Researcher: The site on our target, UniProt protein O28486, mixes charged helical surfaces with loops bearing hydrophobic side chains and exposed backbone. A nanobody has to cover the greasy patches while compensating the polar groups it strips of water.

Target sequence: MIGIIGGTHILEIKVLKDVEETRIETPYGTAEIDVGRVDGIDVAIIQRHGKRKDKPPHRINHAANFYALKSLGVKYVIGMGSVGALREEYSLPSLIIPHDYIDFFSGVTIYNDSLVHVTPGFDEYLREVLVEVARKISSFPVIDKGVYFQTRGPRLETKAEIAMIKSFADCVGMTAGSEATIARELGLSYAIVCTMDNYAHGIKNQSIDYREIVEKAKENARECLKIVEEAVKKVWEEKIQRT

Starting nanobody: EVQLLESGGGLVQPGGSLRLSCAASGFTFSDYAMSWVRQAPGKGPEWVSGISGSGGDTYYADSVKGRFTISRDNSKNTLYLQMNSLRAEDTAVYYCARGPYDFWSGEFDYRGQGTLVTVSS

Co-folded model of the target and the binder:
Amino acid sequence: MIGIIGGTHILEIKVLKDVEETRIETPYGTAEIDVGRVDGIDVAIIQRHGKRKDKPPHRINHAANFYALKSLGVKYVIGMGSVGALREEYSLPSLIIPHDYIDFFSGVTIYNDSLVHVTPGFDEYLREVLVEVARKISSFPVIDKGVYFQTRGPRLETKAEIAMIKSFADCVGMTAGSEATIARELGLSYAIVCTMDNYAHGIKNQSIDYREIVEKAKENARECLKIVEEAVKKVWEEKIQRT
Amino acid sequence: EVQLLESGGGLVQPGGSLRLSCAASGFTFSDYAMSWVRQAPGKGPEWVSGISGSGGDTYYADSVKGRFTISRDNSKNTLYLQMNSLRAEDTAVYYCARGPYDFWSGEFDYRGQGTLVTVSS
């Protein structure tokens, strides 16, 4: 079983079938998971903002979500996300597959009562799968490497915040750093493909409007879903079917 | 061996039209998204347009929207770019590429020569 975590349109995967909704109790709280199939491959799907869109970025229970995936036997988790571009030369729409992240502020961990330190990062195997698929089938330009800067949210970034971070990162978002951290702590492999849906605040002298960001993310999500569908097939063939 | 051969470039007046072609060989053409990228003298590469393997999804840079049309004929292994209402700033060498343009590496997947489009009065 392969895990998929994404935003609003994750269940619009064209080949997703036999969806069964479930709630899983974990030591960290309850997770909502949809179990289904993509091309005959069993998948466990999390809508990170909740099925009712009631979990803003800072209220997502990442520990419950990833523990629930692990309890279903998931070892590989593919993320989908939306990010703001920190570089003017990136055309929109485009895809970015980050190789590393900066997250000073989320503070997410399962190790609240013990002295454990994990080495953080995106999973290099999953990242290479996503890159290989994107290089073949993406109709958008691709940035196949970059630094994801995670902000806490829920507010968007100020111009001053963007001016400070743009020298150190390529995109900005509110979720993937938390997801990568918790996945690593639970011994799960995680990587993410993101749509670049807007320029970050002050890049290109454009106003930021959250409604426009959401509409762009909706329009671009279908392309990202194609990447995830092919990545699921490739991971299953290489890592699951052979065992 | 993957080969991509661009043709159809030339000299044209502002407001004119050209159609570029790209003959593909050495791979299963319909399995791959394809792109057009251009490079003006003294400038870095600029992504122009992309198309899915089936041809069902097309995307354009803002600078060419409404003027350029990407298409493909999978039975002939050929990619096209129809360029209308040409402007002086469209002057560049045009390259076709297998897959998307990669902004991180700045590298192209193709190994062709490109075709020169010159727009001047």

Modeller: All structures and binding effects here are computed predictions, not experimental findings. Numbering is sequential along each chain, with no antibody scheme. Each mutant is made from the best design so far, the incumbent, and compared with it.

Researcher: Binder G50 in CDR2 grazes target S139, while E107 in CDR3 has no lasting contact. Would G50S/E107T give a stronger or weaker binder?

Modeller: Weaker, by prediction, so both edits are dropped. The mutant has no reliable docking geometry. Serine may crowd a space that suits glycine, but neither edit is isolated.

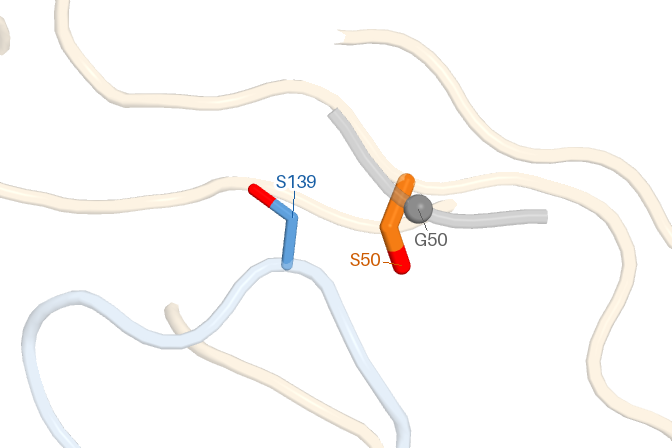
Binder edit G50S beside target S139, with the old side chain gray, the new one orange and the target blue. These views use one predicted model apiece and draw its polar contacts as dashes; the text follows the consensus of the predictions, so the two can differ.

Researcher: Binder D31 in CDR1 rests against target K136. Is D31E/E107T worse at binding than the incumbent?

Modeller: No, they are predicted to be comparable, and the starting design stays. The longer glutamate forms a salt bridge with target K136, while binder W104 loses target I143. An exposed ion pair may do little more than repay its desolvation cost.

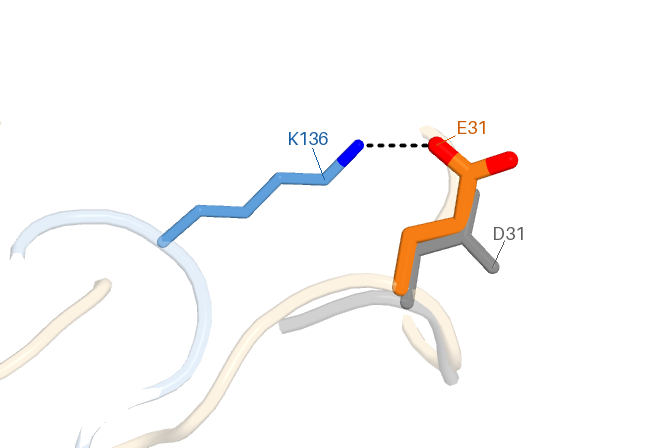
Binder edit D31E with target K136.

Researcher: Binder G106, like its CDR3 neighbour E107, has no regular partner on the target. Would binding suffer with G106N/E107T?

Modeller: No, it is expected to hold steady, and neither edit is kept. Both new residues stay free of the target. Binder D57 gains a salt bridge to target R222, but binder F103 loses packing against target S91, P141 and I143, so the shifts may offset each other.

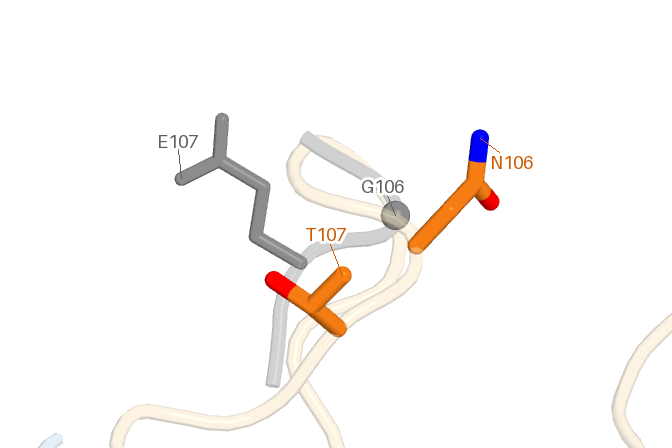
Binder edits G106N/E107T, with no target residue near enough to draw.

Researcher: What's the likely effect of E107R alone, reversing the charge of that unengaged glutamate?

Modeller: Likely a gain in predicted binding, and this mutant becomes the incumbent. The arginine only brushes target R135, itself positive, so the contacts do not explain the gain.

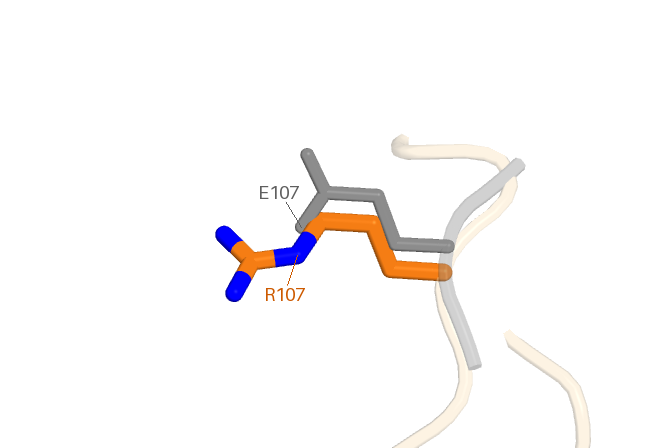
Binder edit E107R, with no target residue within drawing range.

Researcher: G106D/R107T replaces the contact-free glycine and the arginine grazing target R135. In which direction does affinity shift?

Modeller: Neither; modelled affinity is about the same, so R107 stays. Threonine hydrogen-bonds to target R135, while the aspartate finds no partner. A new hydrogen bond need not bring a net gain, though these edits could also mask each other.

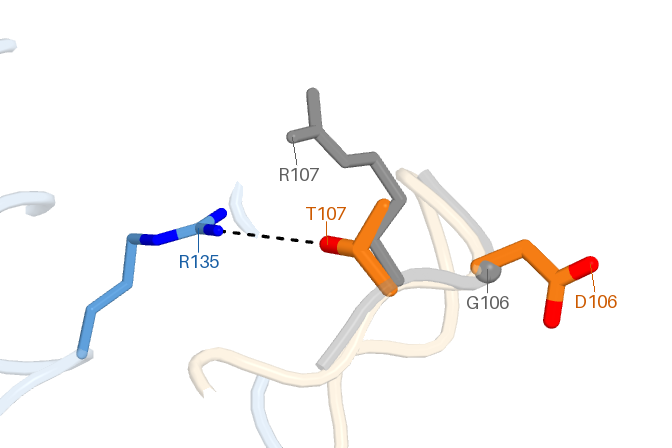
Binder edits G106D/R107T with target R135.

Researcher: Would R107H, replacing that same lightly touching arginine, make a stronger or weaker binder?

Modeller: Stronger, in the prediction, and H107 is carried forward. Histidine makes no persistent target contact. A like-charge approach between binder K65 and target K216 disappears, but it also disappears in the previous mutant without benefit, so the cause is unclear.

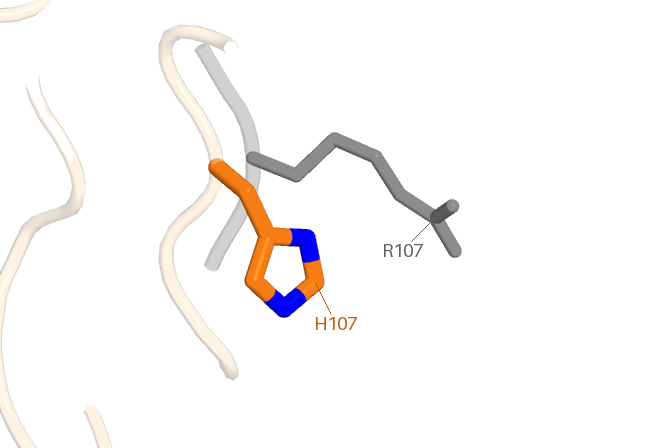
Binder edit R107H, with no target residue close enough to show.

Researcher: In CDR2, binder S52 makes a backbone hydrogen bond with target S139, and G53 has no stable contact. Is S52D/G53S/H107T worse than the incumbent?

Modeller: Yes, predicted binding is far worse, and the incumbent stands. No dependable pose emerges. Burying a carboxylate or removing glycine's flexibility could disturb this turn, but the edits cannot be separated.

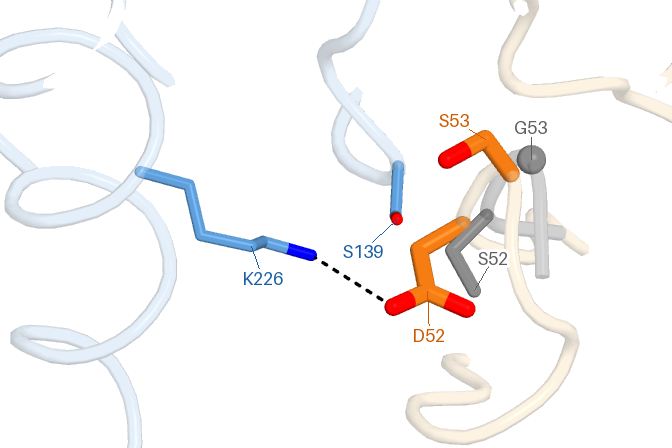
Binder edits S52D/G53S with target S139 and K226.

Researcher: G53D/H107T leaves S52 in place and changes only residues without steady contacts. Would binding suffer?

Modeller: Yes, computed binding suffers greatly, so the mutant is set aside. Neither new residue engages the target. Although binder D102 gains a salt bridge to target R135, binder S52 loses its bond to target S139, and binder D57 its salt bridge to target K226. Both mutants replacing G53 fare badly, suggesting that CDR2 needs glycine's small size or backbone freedom, though both also carry H107T.

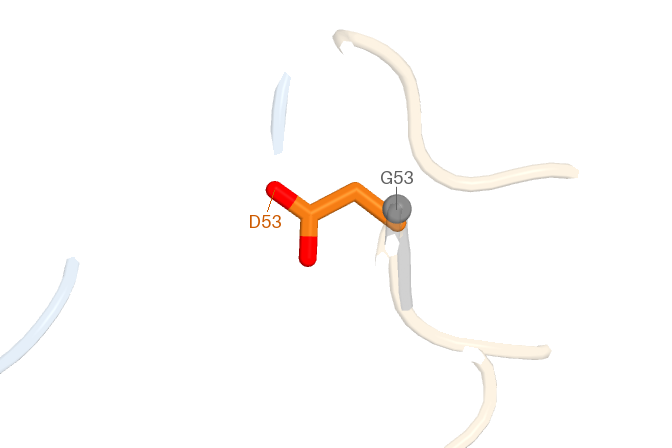
Binder edit G53D, with no target residue near enough to draw.

Researcher: Binder A33 in CDR1 pairs backbones with target K136 and nestles against target I137. What's the likely effect of A33G/H107T?

Modeller: Likely a large loss in predicted binding, and nothing is kept. The complex cannot be placed with confidence. Glycine removes a methyl group and loosens the backbone, which could undermine both contacts, although H107T may contribute.

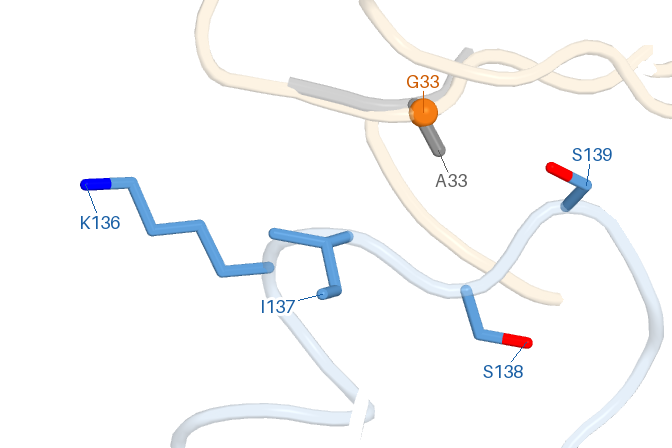
Binder edit A33G with target K136, I137, S138 and S139.

Researcher: Binder Y101 in CDR3 shares a main-chain hydrogen bond with target V142. Which way does Y101F/H107T shift affinity?

Modeller: Downward; predicted affinity drops sharply, and the incumbent remains. Phenylalanine keeps that bond and touches target P141, while T107 stays unengaged. Binder Y59 trades target P93 for E219 and E223, and binder F103 loses target S91. The missing hydroxyl may affect how the loop sits, but these contacts hardly explain so large a loss.

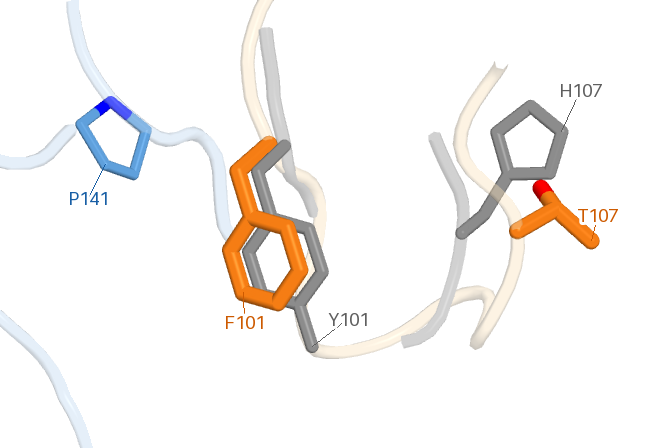
Binder edits Y101F/H107T with target P141.

Researcher: Neither H107 nor Y110, at the end of the binder's CDR3, holds on to the target. Is H107T/Y110H stronger or weaker?

Modeller: Slightly stronger, as modelled, so it becomes the incumbent. Neither new residue makes a lasting contact, leaving the gain unexplained. T107 is tolerated here, which hints that its companion edits drive the preceding large losses.

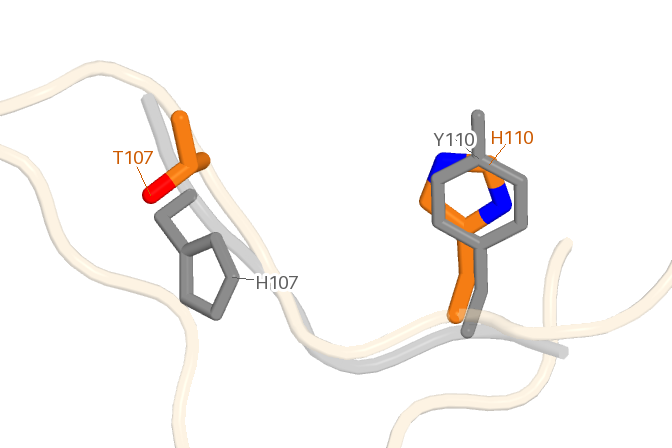
Binder edits H107T/Y110H, with no target residue within drawing range.

Researcher: Binder F103 lies against target Y90, S91, P141 and I143, and pairs backbones with target V142. Is F103L/H110Y, which also restores the noncontacting tyrosine, worse than the incumbent?

Modeller: No, their predicted binding is comparable, and the incumbent stays. Leucine keeps the backbone bond and the packing, except against target S91, while Y110 remains unengaged. This patch seems to accept hydrophobic bulk without requiring an aromatic ring.

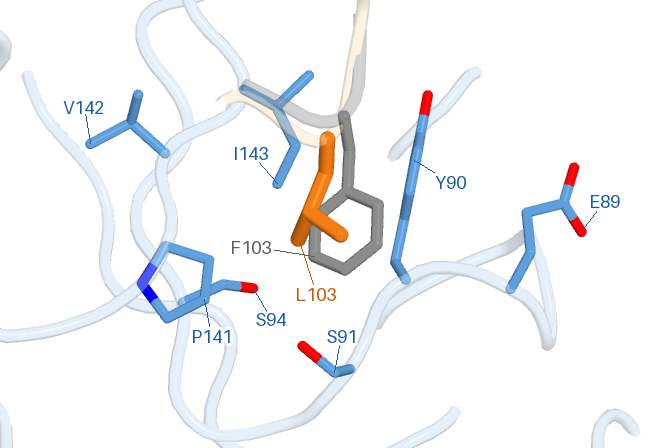
Binder edit F103L with target residues including Y90, S91, P141, V142 and I143.

Researcher: Binder S105, G106 and H110 all lack persistent target contacts. Would binding suffer with S105G/G106S/H110Y?

Modeller: Yes, it is predicted to suffer badly, and the edits are discarded. S106 hydrogen-bonds to target R135, while G105 and Y110 find no partner. Nearby contacts rearrange, with binder P100 trading target P141 for A134 and binder D102 losing target V142. Moving the glycine may change the loop's preferred shape. Simply losing G106 is a poorer explanation, since the mutants with asparagine or aspartate there hold steady.

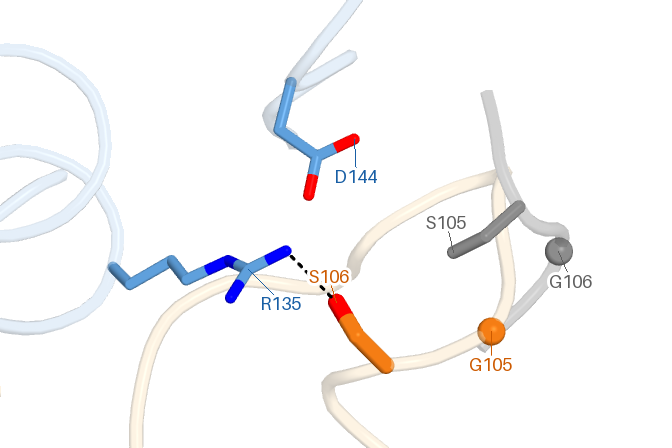
Binder edits S105G/G106S with target R135 and D144, the old binder overlaid on the new pose.

Researcher: Binder S35 in CDR1 makes no regular target contact either. What's the likely effect of S35A/H110Y?

Modeller: Likely a large loss in computed binding, so the incumbent holds. There is no trustworthy pose to inspect. Since H110Y also appears in a comparable mutant, suspicion falls on S35A: the serine hydroxyl may support the binding loops from within the nanobody.

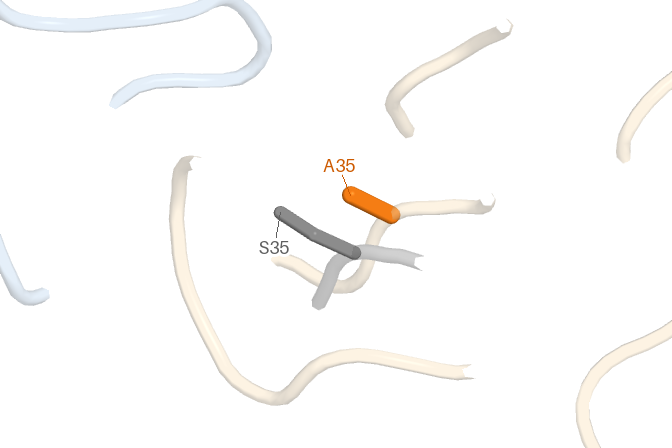
Binder edit S35A, with no target residue close enough to show.

Researcher: Binder Y32 in CDR1 leans on target K136. Binder D102 in CDR3 touches target V142 and D144, placing like charges close together. Which way does Y32W/D102T/H110Y shift affinity?

Modeller: Upward; predicted affinity rises slightly, and all three edits are kept. W32 still rests on target K136, T102 packs against target R135, and Y110 stays free. Neutral threonine plausibly relieves repulsion from target D144, but no single edit can take the credit.

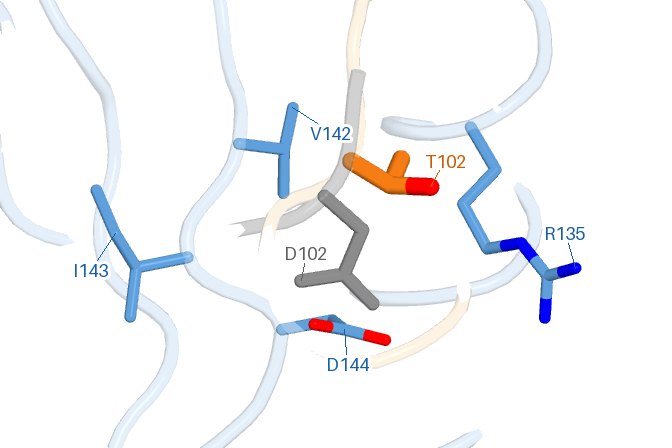
Binder edit D102T with target R135, V142, I143 and D144.

Researcher: Which design is best overall?

Modeller: That mutant, which differs from the start by Y32W/D102T/E107T. It is predicted to bind far better than the starting nanobody, with a confidently modelled interface.

Final sequence: EVQLLESGGGLVQPGGSLRLSCAASGFTFSDWAMSWVRQAPGKGPEWVSGISGSGGDTYYADSVKGRFTISRDNSKNTLYLQMNSLRAEDTAVYYCARGPYTFWSGTFDYRGQGTLVTVSS

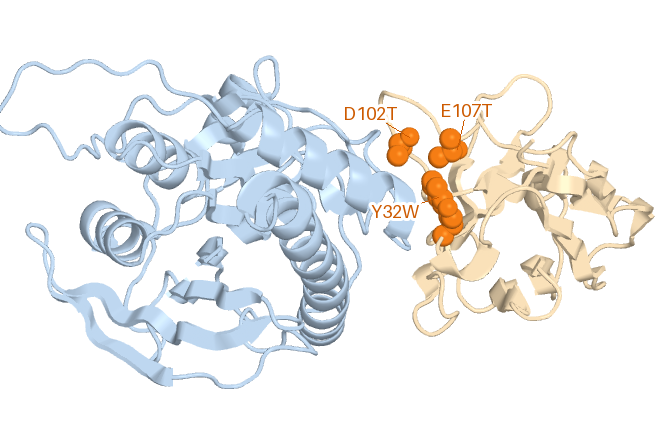
The final complex, with the target pale blue, the binder pale orange and the side chains changed by Y32W/D102T/E107T as orange spheres.

Researcher: What does this target want from a binder?

Modeller: The predictions favor backbone pairing surrounded by hydrophobic packing. Binder Y101 and F103 bond to the main chain of target V142, flanked by binder P100 and W104. Tyrosine is the safer choice at 101, phenylalanine or leucine serves at 103, and a neutral side chain may suit 102, near target D144.

In the other loops, they favor an aromatic residue at 32 against target K136, alanine at 33 against target I137, and serine at 52 beside target S139. Binder W47 and Y59 cover target F140, and binder D57 pairs with target K226, though alternatives there are untested.

The predictions argue for keeping S35, G50, G53 and probably S105, despite their sparse starting contacts, and against adding acids at 52 or 53, with the caveat that this evidence comes from combined edits. At 107, single edits favor histidine over arginine over glutamate, and threonine is compatible with the best design. Avoid trading the loops' existing fit for an extra hydrogen bond or salt bridge.